Fitting a nanobody to leucine–tRNA ligase

How does a binder grip a surface that is part grease and part charge? The site here, on leucine–tRNA ligase from an Oscillospiraceae bacterium, is mostly β-strand, with isoleucines and leucines lying among lysines, arginine and polar amides. A nanobody has to cover the hydrocarbon without stranding polar groups that would otherwise be in water.

The target sequence, possibly a single domain of the enzyme: MTGKMACQNDWPSFDETKTAAATVEMAVQVGGKLKGTVILPADCDEETVKSAALKVEKVQKAAEGMQIVKTIYIKNRLINLIVKPQ

The starting nanobody: QVQLVESGGGLVQPGGSLRLSCAASGFTFSGYLMNWYRQVPGQGLEWVTSIYNPREKFYADSVKGRFTVSRDNPKSTVSLQMNSLKPEDTGVYYCMAAAVLREDDHHWGQGTQVTVSS

In silico complex, binder last:
């Protein structure tokens, strides 16, 4: 089962001739501590990756009672959610 | 053995400057997101800045424009130049290394004290 998250809303495409988009596995961190990974098409924007990261169960648990004060996104490598207590 | 050792803290007057250094050993330094956190008295840890490479640097709003983070991968060091220091910058500053996609995913230094006071 592959994920449906993509940088373009038409992924997977039915009607386009195109080079297959590469996927990348990115680290998802909360406060610099690894909580999981996401696999998404390469070159996704920060908001797409953040949305996917927030669906990771360990991220949700780590973010309980916390507010995200900064998102550190290194394209194709990692997303790190900086948190502080609410 | 993984070690992060901070240095360069001290007592400085408001408006002054300090340069913190963090020497790393025992891991592949270039594969880590390097971070500075600070512990303000009576408060929790506060993220200050992160650096992945010279073009990917991130700052808390409270320090942006005053602090500059840098790293020297051949020397396995990360530095924090702190200018225009304010009393609210007082705290213990910690260097922290966060690994990308590794089980042993973070390491902390022992901290160095920065005191900004008249």
């Amino acid at each position: 089962m592959t994920g449906k998250m993509a940088c373009q809303n038409d992924w997977p495409s039915f009607d386009e001739t195109k080079t297959a988009a590469a996927t990348v596995e990115m680290a998802v961190q909360v406060g610099g501590k690894l909580k999981g990974t996401v696999i998404l098409p390469a070159d996704c924007d920060e908001e797409t990756v953040k949305s996917a990261a927030l669906k990771v169960e360990k991220v949700q648990k780590a973010a309980e009672g916390m507010q995200i004060v900064k998102t550190i996104y290194i394209k194709n490598r990692l997303i790190n959610l900086i948190v502080k207590p609410q | 053995q993984v070690q992060l050792v901070e240095s360069g803290g001290g007592l400085v007057q408001p408006g002054g400057s300090l340069r913190l250094s963090c020497a790393a050993s025992g891991f592949t330094f270039s594969g880590y997101l390097m971070n500075w956190y600070r512990q303000v008295p009576g408060q929790g840890l506060e993220w200050v800045t992160s650096i992945y490479n010279p073009r990917e640097k991130f700052y808390a709003d409270s320090v942006k424009g005053r602090f500059t983070v840098s790293r020297d991968n051949p020397k396995s060091t990360v530095s924090l130049q702190m200018n225009s220091l304010k009393p609210e910058d007082t705290g213990v500053y910690y260097c922290m290394a966060a690994a990308v996609l590794r089980e042993d995913d973070h390491h902390w230094g022992q901290g160095t004290q920065v005191t900004v006071s008249s």

Residues are numbered sequentially along each chain, not by an antibody scheme. Every complex here is a computed model, and every binding outcome is a prediction drawn from it, not a measurement. Each candidate makes its swaps in the current lead, the best design so far, and is compared with it.

1. What does Tyr52Arg do in CDR2? The binder's tyrosine rests against target Ile74 and hydrogen-bonds to target Arg77. Prediction: affinity falls sharply. The model cannot place this variant reliably. A flexible, positive side chain is probably a poor substitute for a ring, especially beside another arginine.

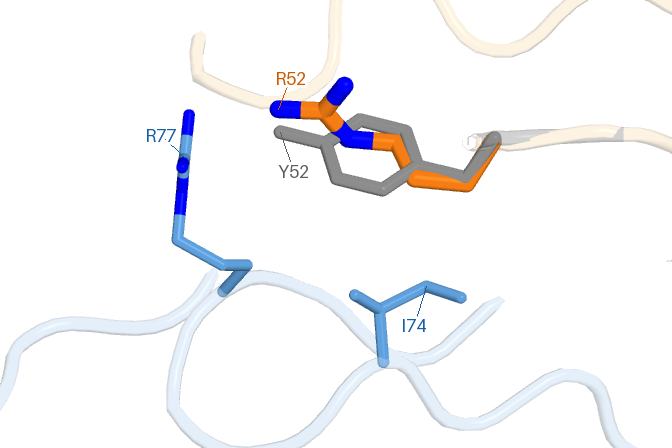
Tyr52Arg laid onto the earlier pose near target Ile74 and Arg77, with the old side chain gray, the new one orange and target residues blue. Dashes in these pictures mark polar contacts in a single prediction; the text goes by what most predictions agree on, which may be fewer bonds.

2. How do Ala98Asn and Arg102Lys fare together in CDR3? The alanine sits against target Gly32, while the arginine only grazes target Leu34. Prediction: binding is improved, and this becomes the current lead. Asn98 hydrogen-bonds to target Gln29 and the Gly32 backbone, and binder Val100 gains a backbone bond to Gln29. Lys102 remains peripheral. The new bonds are a plausible cause, though this pair cannot separate the swaps.

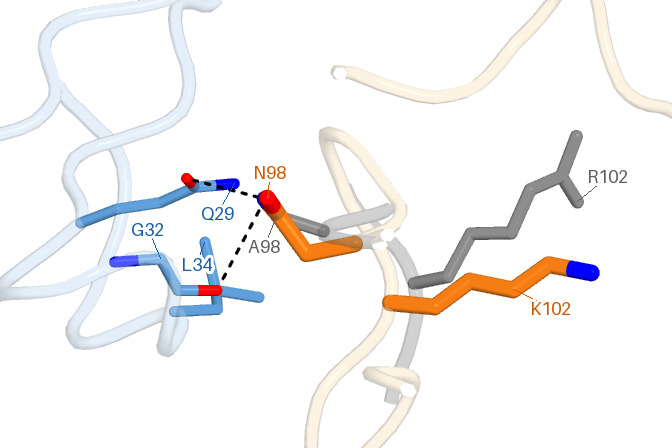
Ala98Asn and Arg102Lys with target Gln29, Gly32 and Leu34.

3. What about Leu33Ile in CDR1 with Phe58Thr in CDR2? The leucine brushes target Gln29, Ile74, Leu78 and Asn80, and the phenylalanine covers target Ile72 and Ile74. Prediction: the candidate ranks far lower. No dependable binding arrangement emerges. Losing the ring over the isoleucines may be costly, but either swap could contribute.

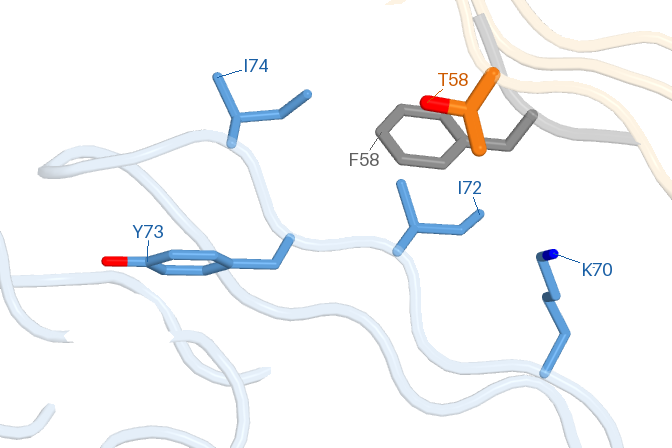
Phe58Thr with target Lys70, Ile72, Tyr73 and Ile74.

4. What if Leu33Ile is paired with Glu56Asp? The leucine lies at the edge of contact, and the CDR2 glutamate leans on target Ile74. Prediction: affinity decreases. Asp56 still reaches Ile74, while Ile33 skims only target Gln29 and Leu78. Binder Tyr52 gains contact with target Ile72 and Leu78 and trades its Arg77 hydrogen bond for one to Asn80. Binder Asn98 loses its bond to Gln29. These modest swaps appear to unsettle their neighbors.

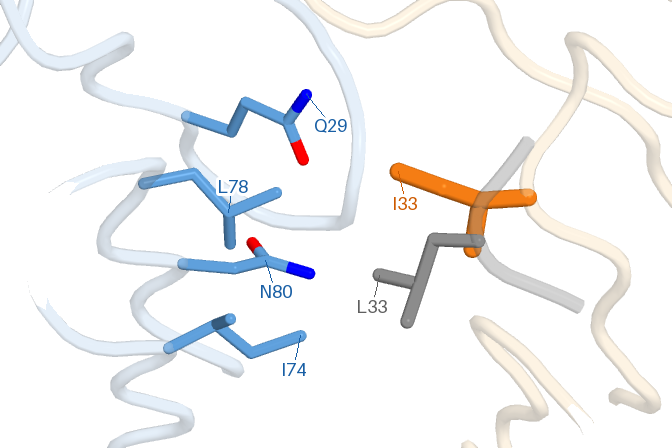
Leu33Ile with target Gln29, Ile74, Leu78 and Asn80.

5. How does CDR2 take Ser50Asp with Tyr52Ala? The serine lightly touches target Ile72, and the tyrosine engages target Ile74 and Arg77. Prediction: binding is greatly reduced. The modeled binder finds no convincing position. Alanine removes both ring and hydroxyl, and aspartate puts a charge near hydrocarbon, so both are suspects.

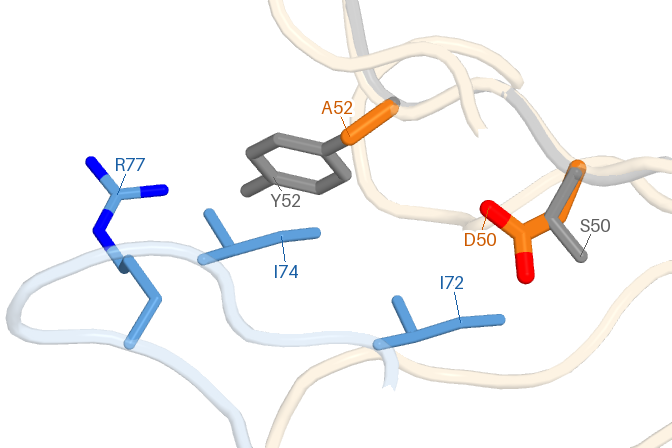
Tyr52Ala and Ser50Asp laid onto the earlier pose, with target Ile72, Ile74 and Arg77.

6. What happens with Asn98Ala alone, keeping the binder's Lys102? The asparagine hydrogen-bonds to target Gln29 and the Gly32 backbone. Prediction: affinity falls. Alanine still meets Gly32, but those bonds disappear, as does the backbone bond from binder Val100 to Gln29. This reversal isolates position 98 and supports crediting the asparagine for the gain in candidate 2.

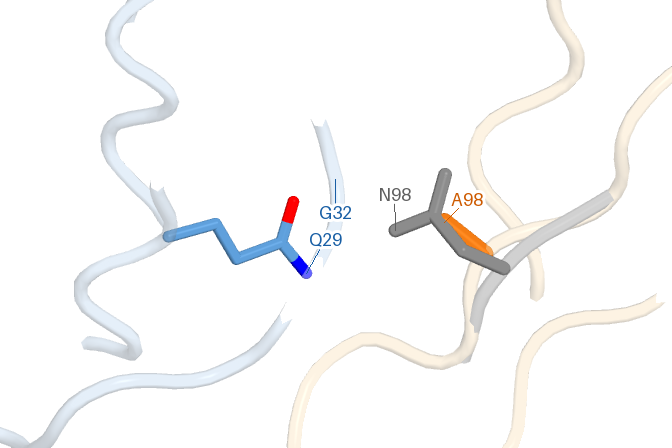
Asn98Ala with target Gln29 and Gly32.

7. Can Phe58Leu serve at the hydrophobic patch? The binder's ring spans target Ile72 and Ile74. Prediction: the candidate ranks much lower. Its placement on the target is uncertain. Leucine is also hydrophobic, which suggests that the breadth and flatness of the ring matter too.

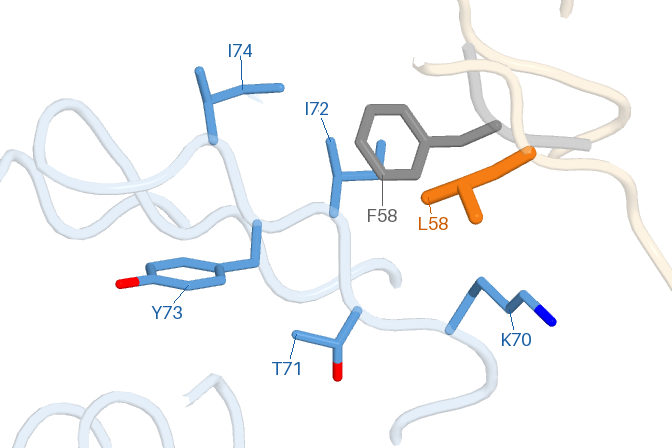
Phe58Leu with target Lys70 through Ile74.

8. And Phe58Val? This puts a compact, branched side chain where the binder's phenylalanine meets target Ile72 and Ile74. Prediction: affinity drops steeply. Again the model settles on no trustworthy complex. Valine probably lacks the reach to cover both isoleucines.

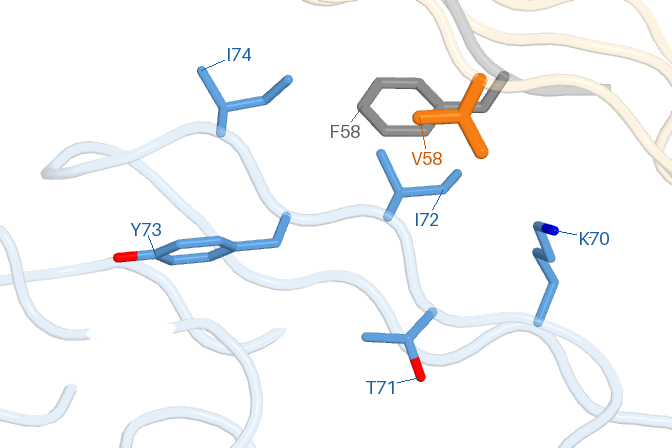
Phe58Val with target Lys70 through Ile74.

9. What do Asn98Asp and Ala99Val do in CDR3? The asparagine bonds to target Gln29 and Gly32, and the alanine's backbone bonds to Gln29. Prediction: binding is strongly reduced. Asp98 keeps the Gln29 bond but loses the one to Gly32, and binder residues 99 and 100 lose their backbone bonds to Gln29. New contacts from binder Leu33 and His106 evidently do not compensate. Aspartate cannot donate a hydrogen bond as asparagine does, and valine may crowd the loop.

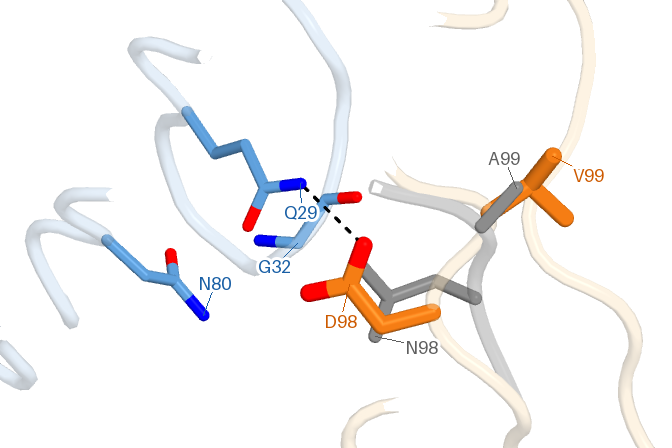
Asn98Asp and Ala99Val with target Gln29, Gly32 and Asn80.

10. How does Tyr52Arg behave alongside Met96Ile? The tyrosine contacts target Ile74 and Arg77, while the CDR3 methionine just reaches target Gly31 and Gly32. Prediction: this pair ranks far below the current lead. No reliable complex forms in the model. Tyr52Arg alone did much the same, so little can be learned about Met96Ile.

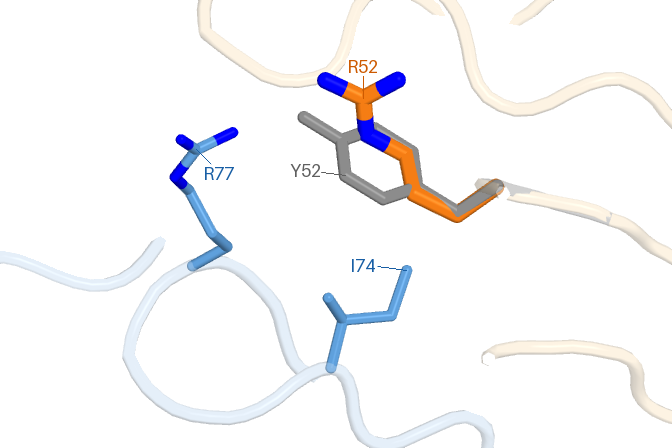
Tyr52Arg laid onto the earlier pose, with target Ile74 and Arg77.

11. What does Phe58Ser bring? A small hydroxyl side chain replaces the binder's ring over target Ile72 and Ile74. Prediction: affinity decreases greatly. The model is unsure where the binder sits. Serine would likely leave much of this greasy patch uncovered.

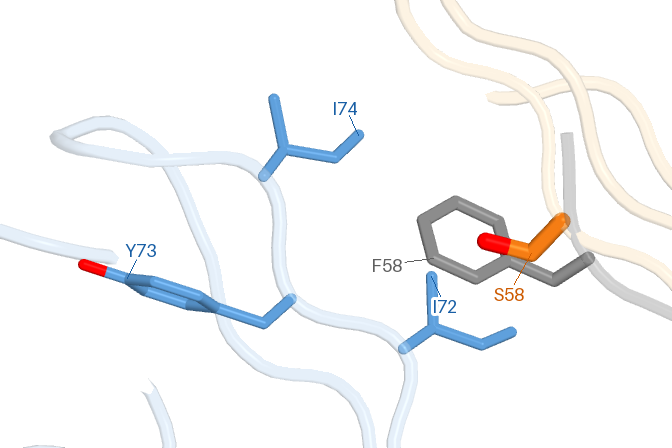
Phe58Ser with target Ile72, Tyr73 and Ile74.

12. What is the effect of His106Ala? This CDR3 histidine lies against target Lys33. Prediction: binding is reduced by a wide margin. Alanine loses that contact and only grazes target Gly32. The ring probably supplies useful packing against the lysine, and it may also support the shape of CDR3.

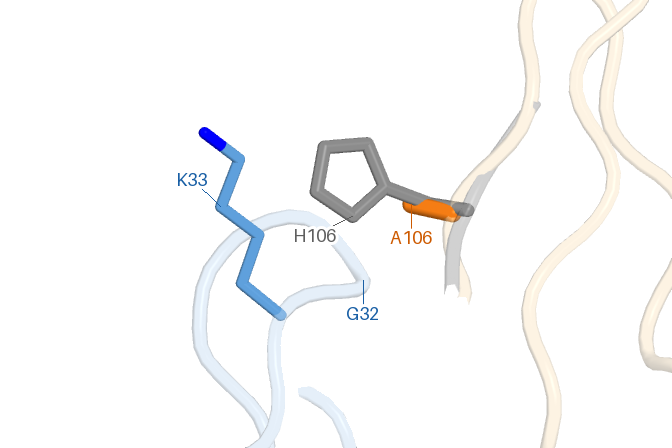
His106Ala with target Gly32 and Lys33.

13. How do Phe58Met and Asn98Leu work together? The binder's phenylalanine covers target Ile72 and Ile74, and its asparagine bonds to target Gln29 and Gly32. Prediction: the candidate ranks far lower. The binder adopts a different pose, with Met58 against target Lys70 and Ile82, and Leu98 against Ile72. Removing a ring and a polar anchor together may leave too little to specify the original orientation.

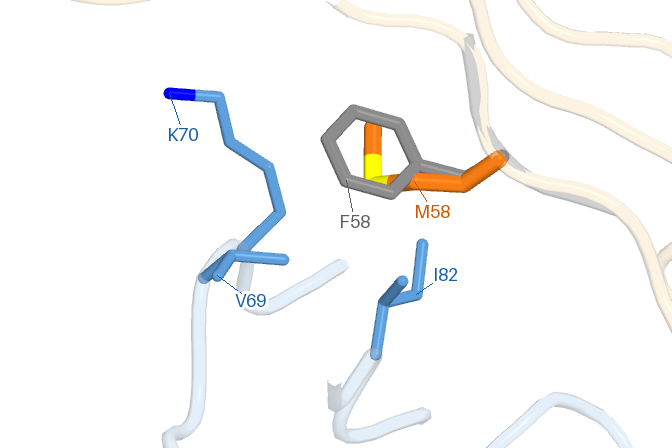
Phe58Met with the old binder laid onto the new pose, near target Val69, Lys70 and Ile82.

14. Where does Phe58Tyr land? It adds a hydroxyl to the binder's ring over target Ile72 and Ile74. Prediction: binding is essentially unchanged, so the current lead stays. Tyr58 keeps Ile72 and hydrogen-bonds to the target's Tyr73 backbone, but gives up Ile74. Elsewhere, binder Leu33 and Lys102 gain contacts while Trp47, Glu56 and Asn98 lose some. Keeping an aromatic ring seems to be what counts.

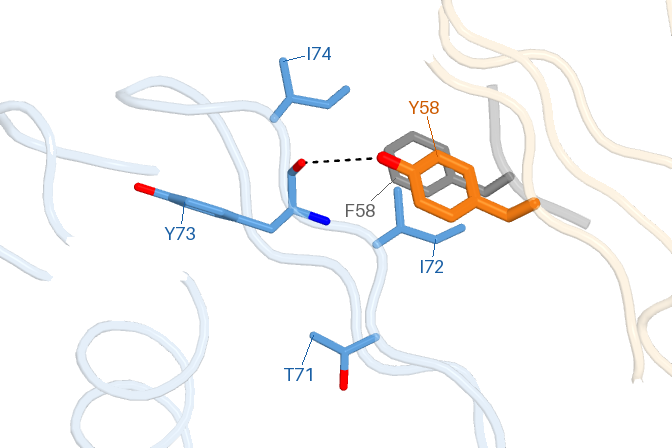
Phe58Tyr with target Thr71 through Ile74.

15. Can Tyr52His do the tyrosine's job? The binder's original residue meets target Ile74 and hydrogen-bonds to target Arg77. Prediction: affinity falls a long way. Histidine keeps the Ile74 contact but makes no bond to Arg77. The site appears to need tyrosine's size and hydroxyl, beyond simply a ring.

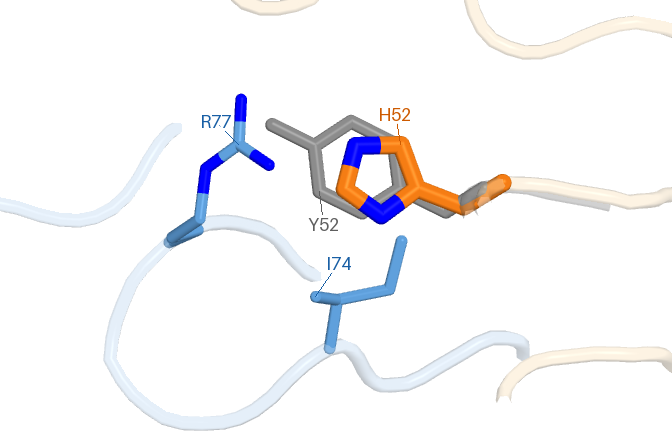
Tyr52His with target Ile74 and Arg77.

16. What comes of Glu56Tyr with Tyr59Phe in CDR2? The glutamate leans on target Ile74, and the tyrosine brushes target Lys70. Prediction: affinity rises, and both swaps enter the current lead. Tyr56 holds the Ile74 contact and adds a hydrogen bond to the target's Lys75 backbone, while Phe59 stays marginal. An uncharged residue may suit the isoleucine better, but neither swap is tested alone.

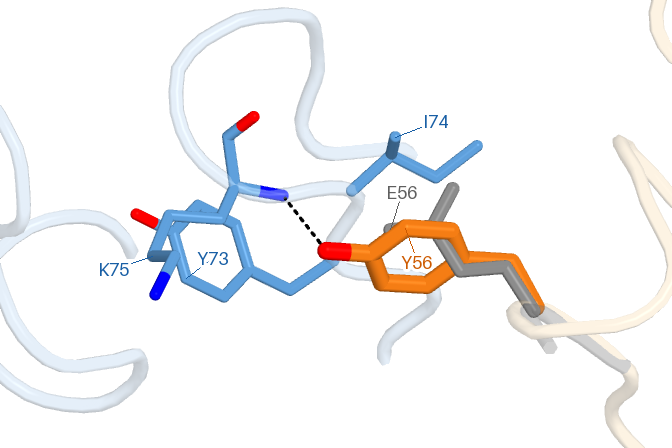
Glu56Tyr with target Tyr73, Ile74 and Lys75.

17. What about Tyr56Asn with Val100Ile? The binder's tyrosine engages target Ile74 and Lys75. Its CDR3 valine touches target Arg77 and Leu78 and bonds through its backbone to Gln29. Prediction: the candidate ranks about level, leaving the current lead in place. Asn56 retains Ile74 without the Lys75 bond, and Ile100 keeps Gln29 and Leu78 but loses Arg77. Both lost contacts seem dispensable, unless the swaps offset each other.

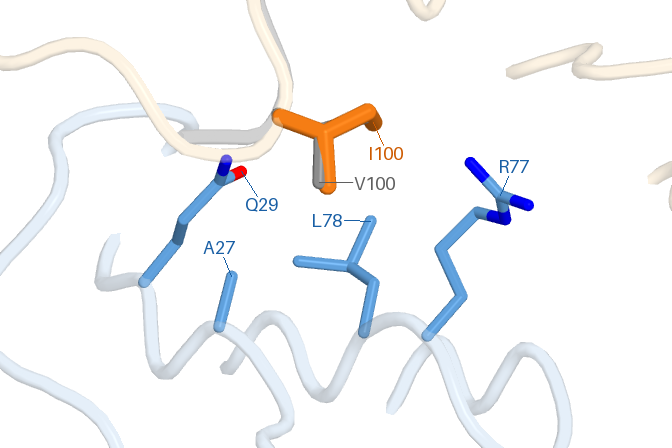
Val100Ile with target Ala27, Gln29, Arg77 and Leu78.

18. How does Tyr56Asn fare with Asn53Asp? Binder Tyr56 contacts target Ile74 and Lys75, whereas its CDR2 neighbor Asn53 has no consistent partner on the target. Prediction: affinity holds roughly steady, and neither swap is kept. Asp53 also stays out of contact, and Asn56 again touches Ile74 alone. The Lys75 bond therefore looks like an incomplete explanation for the gain in candidate 16.

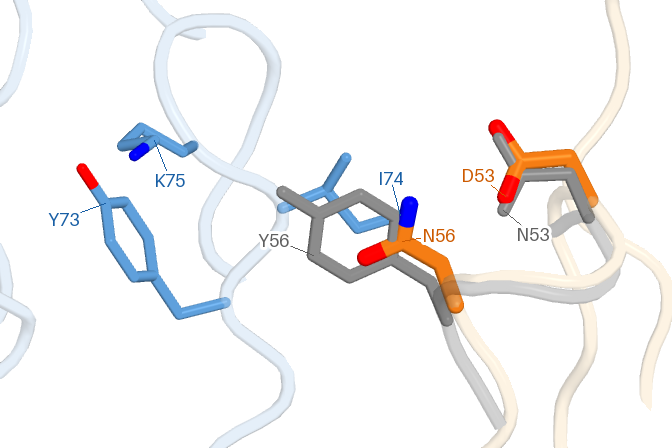
Tyr56Asn and Asn53Asp with target Tyr73, Ile74 and Lys75.

19. What does Leu101Phe do in CDR3? The leucine rests against target Ala27. Prediction: affinity increases, making this the current lead. Phe101 spreads across target Glu25, Met26, Ala27 and Thr37. Binder Tyr52 also gains packing against target Arg77, although binder Arg55 comes near the like-charged target Lys75. The broader ring probably covers strand surface that leucine left open.

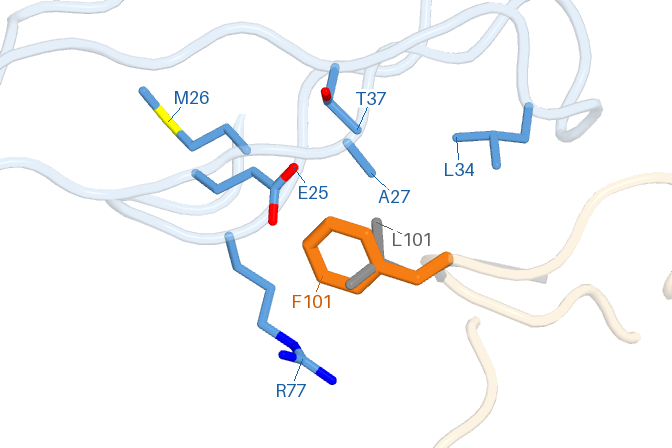
Leu101Phe with target Glu25, Met26, Ala27, Leu34, Thr37 and Arg77.

Candidate 19 is the best design overall, carrying Glu56Tyr, Tyr59Phe, Ala98Asn, Leu101Phe and Arg102Lys. Its predicted binding is far better than that of the start, and its interface is modeled with confidence.

The final sequence: QVQLVESGGGLVQPGGSLRLSCAASGFTFSGYLMNWYRQVPGQGLEWVTSIYNPRYKFFADSVKGRFTVSRDNPKSTVSLQMNSLKPEDTGVYYCMANAVFKEDDHHWGQGTQVTVSS

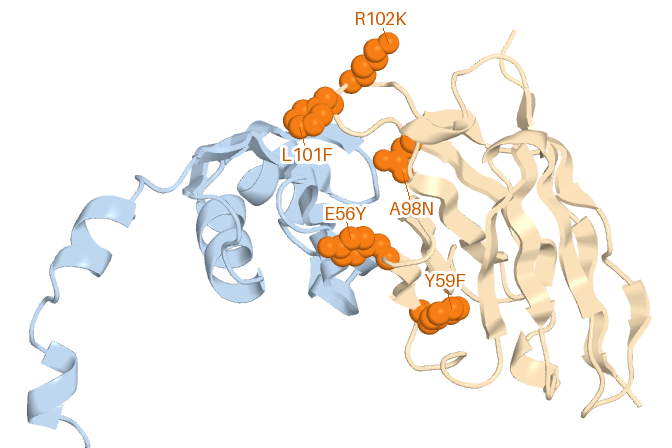
The final complex, with the target pale blue, the binder pale orange and side chains that differ from the start as orange spheres.

So what does this target want? The predictions favor aromatic cover for its Ile72 and Ile74: phenylalanine or tyrosine at binder position 58, and tyrosine at 52, which also hydrogen-bonds to target Arg77. Framework Trp47, never varied, extends that cover to target Lys70 and Ile82. At binder position 56, neutral tyrosine and asparagine both appear acceptable.

In CDR3, the predictions favor asparagine at 98 for the target's Gln29 and Gly32, with the backbone at 99 and 100 positioned to bond to Gln29. They also favor phenylalanine at 101 over the strand around target Ala27, and histidine at 106 against target Lys33.

They argue against nonaromatic residues at 58, replacing Tyr52, trimming Asn98 or His106 to alanine, and disturbing the bonds around Gln29. Binder Arg55 and Lys64 remain near target Lys75 and Lys70, respectively, and whether relieving those like charges would improve predicted binding is untested.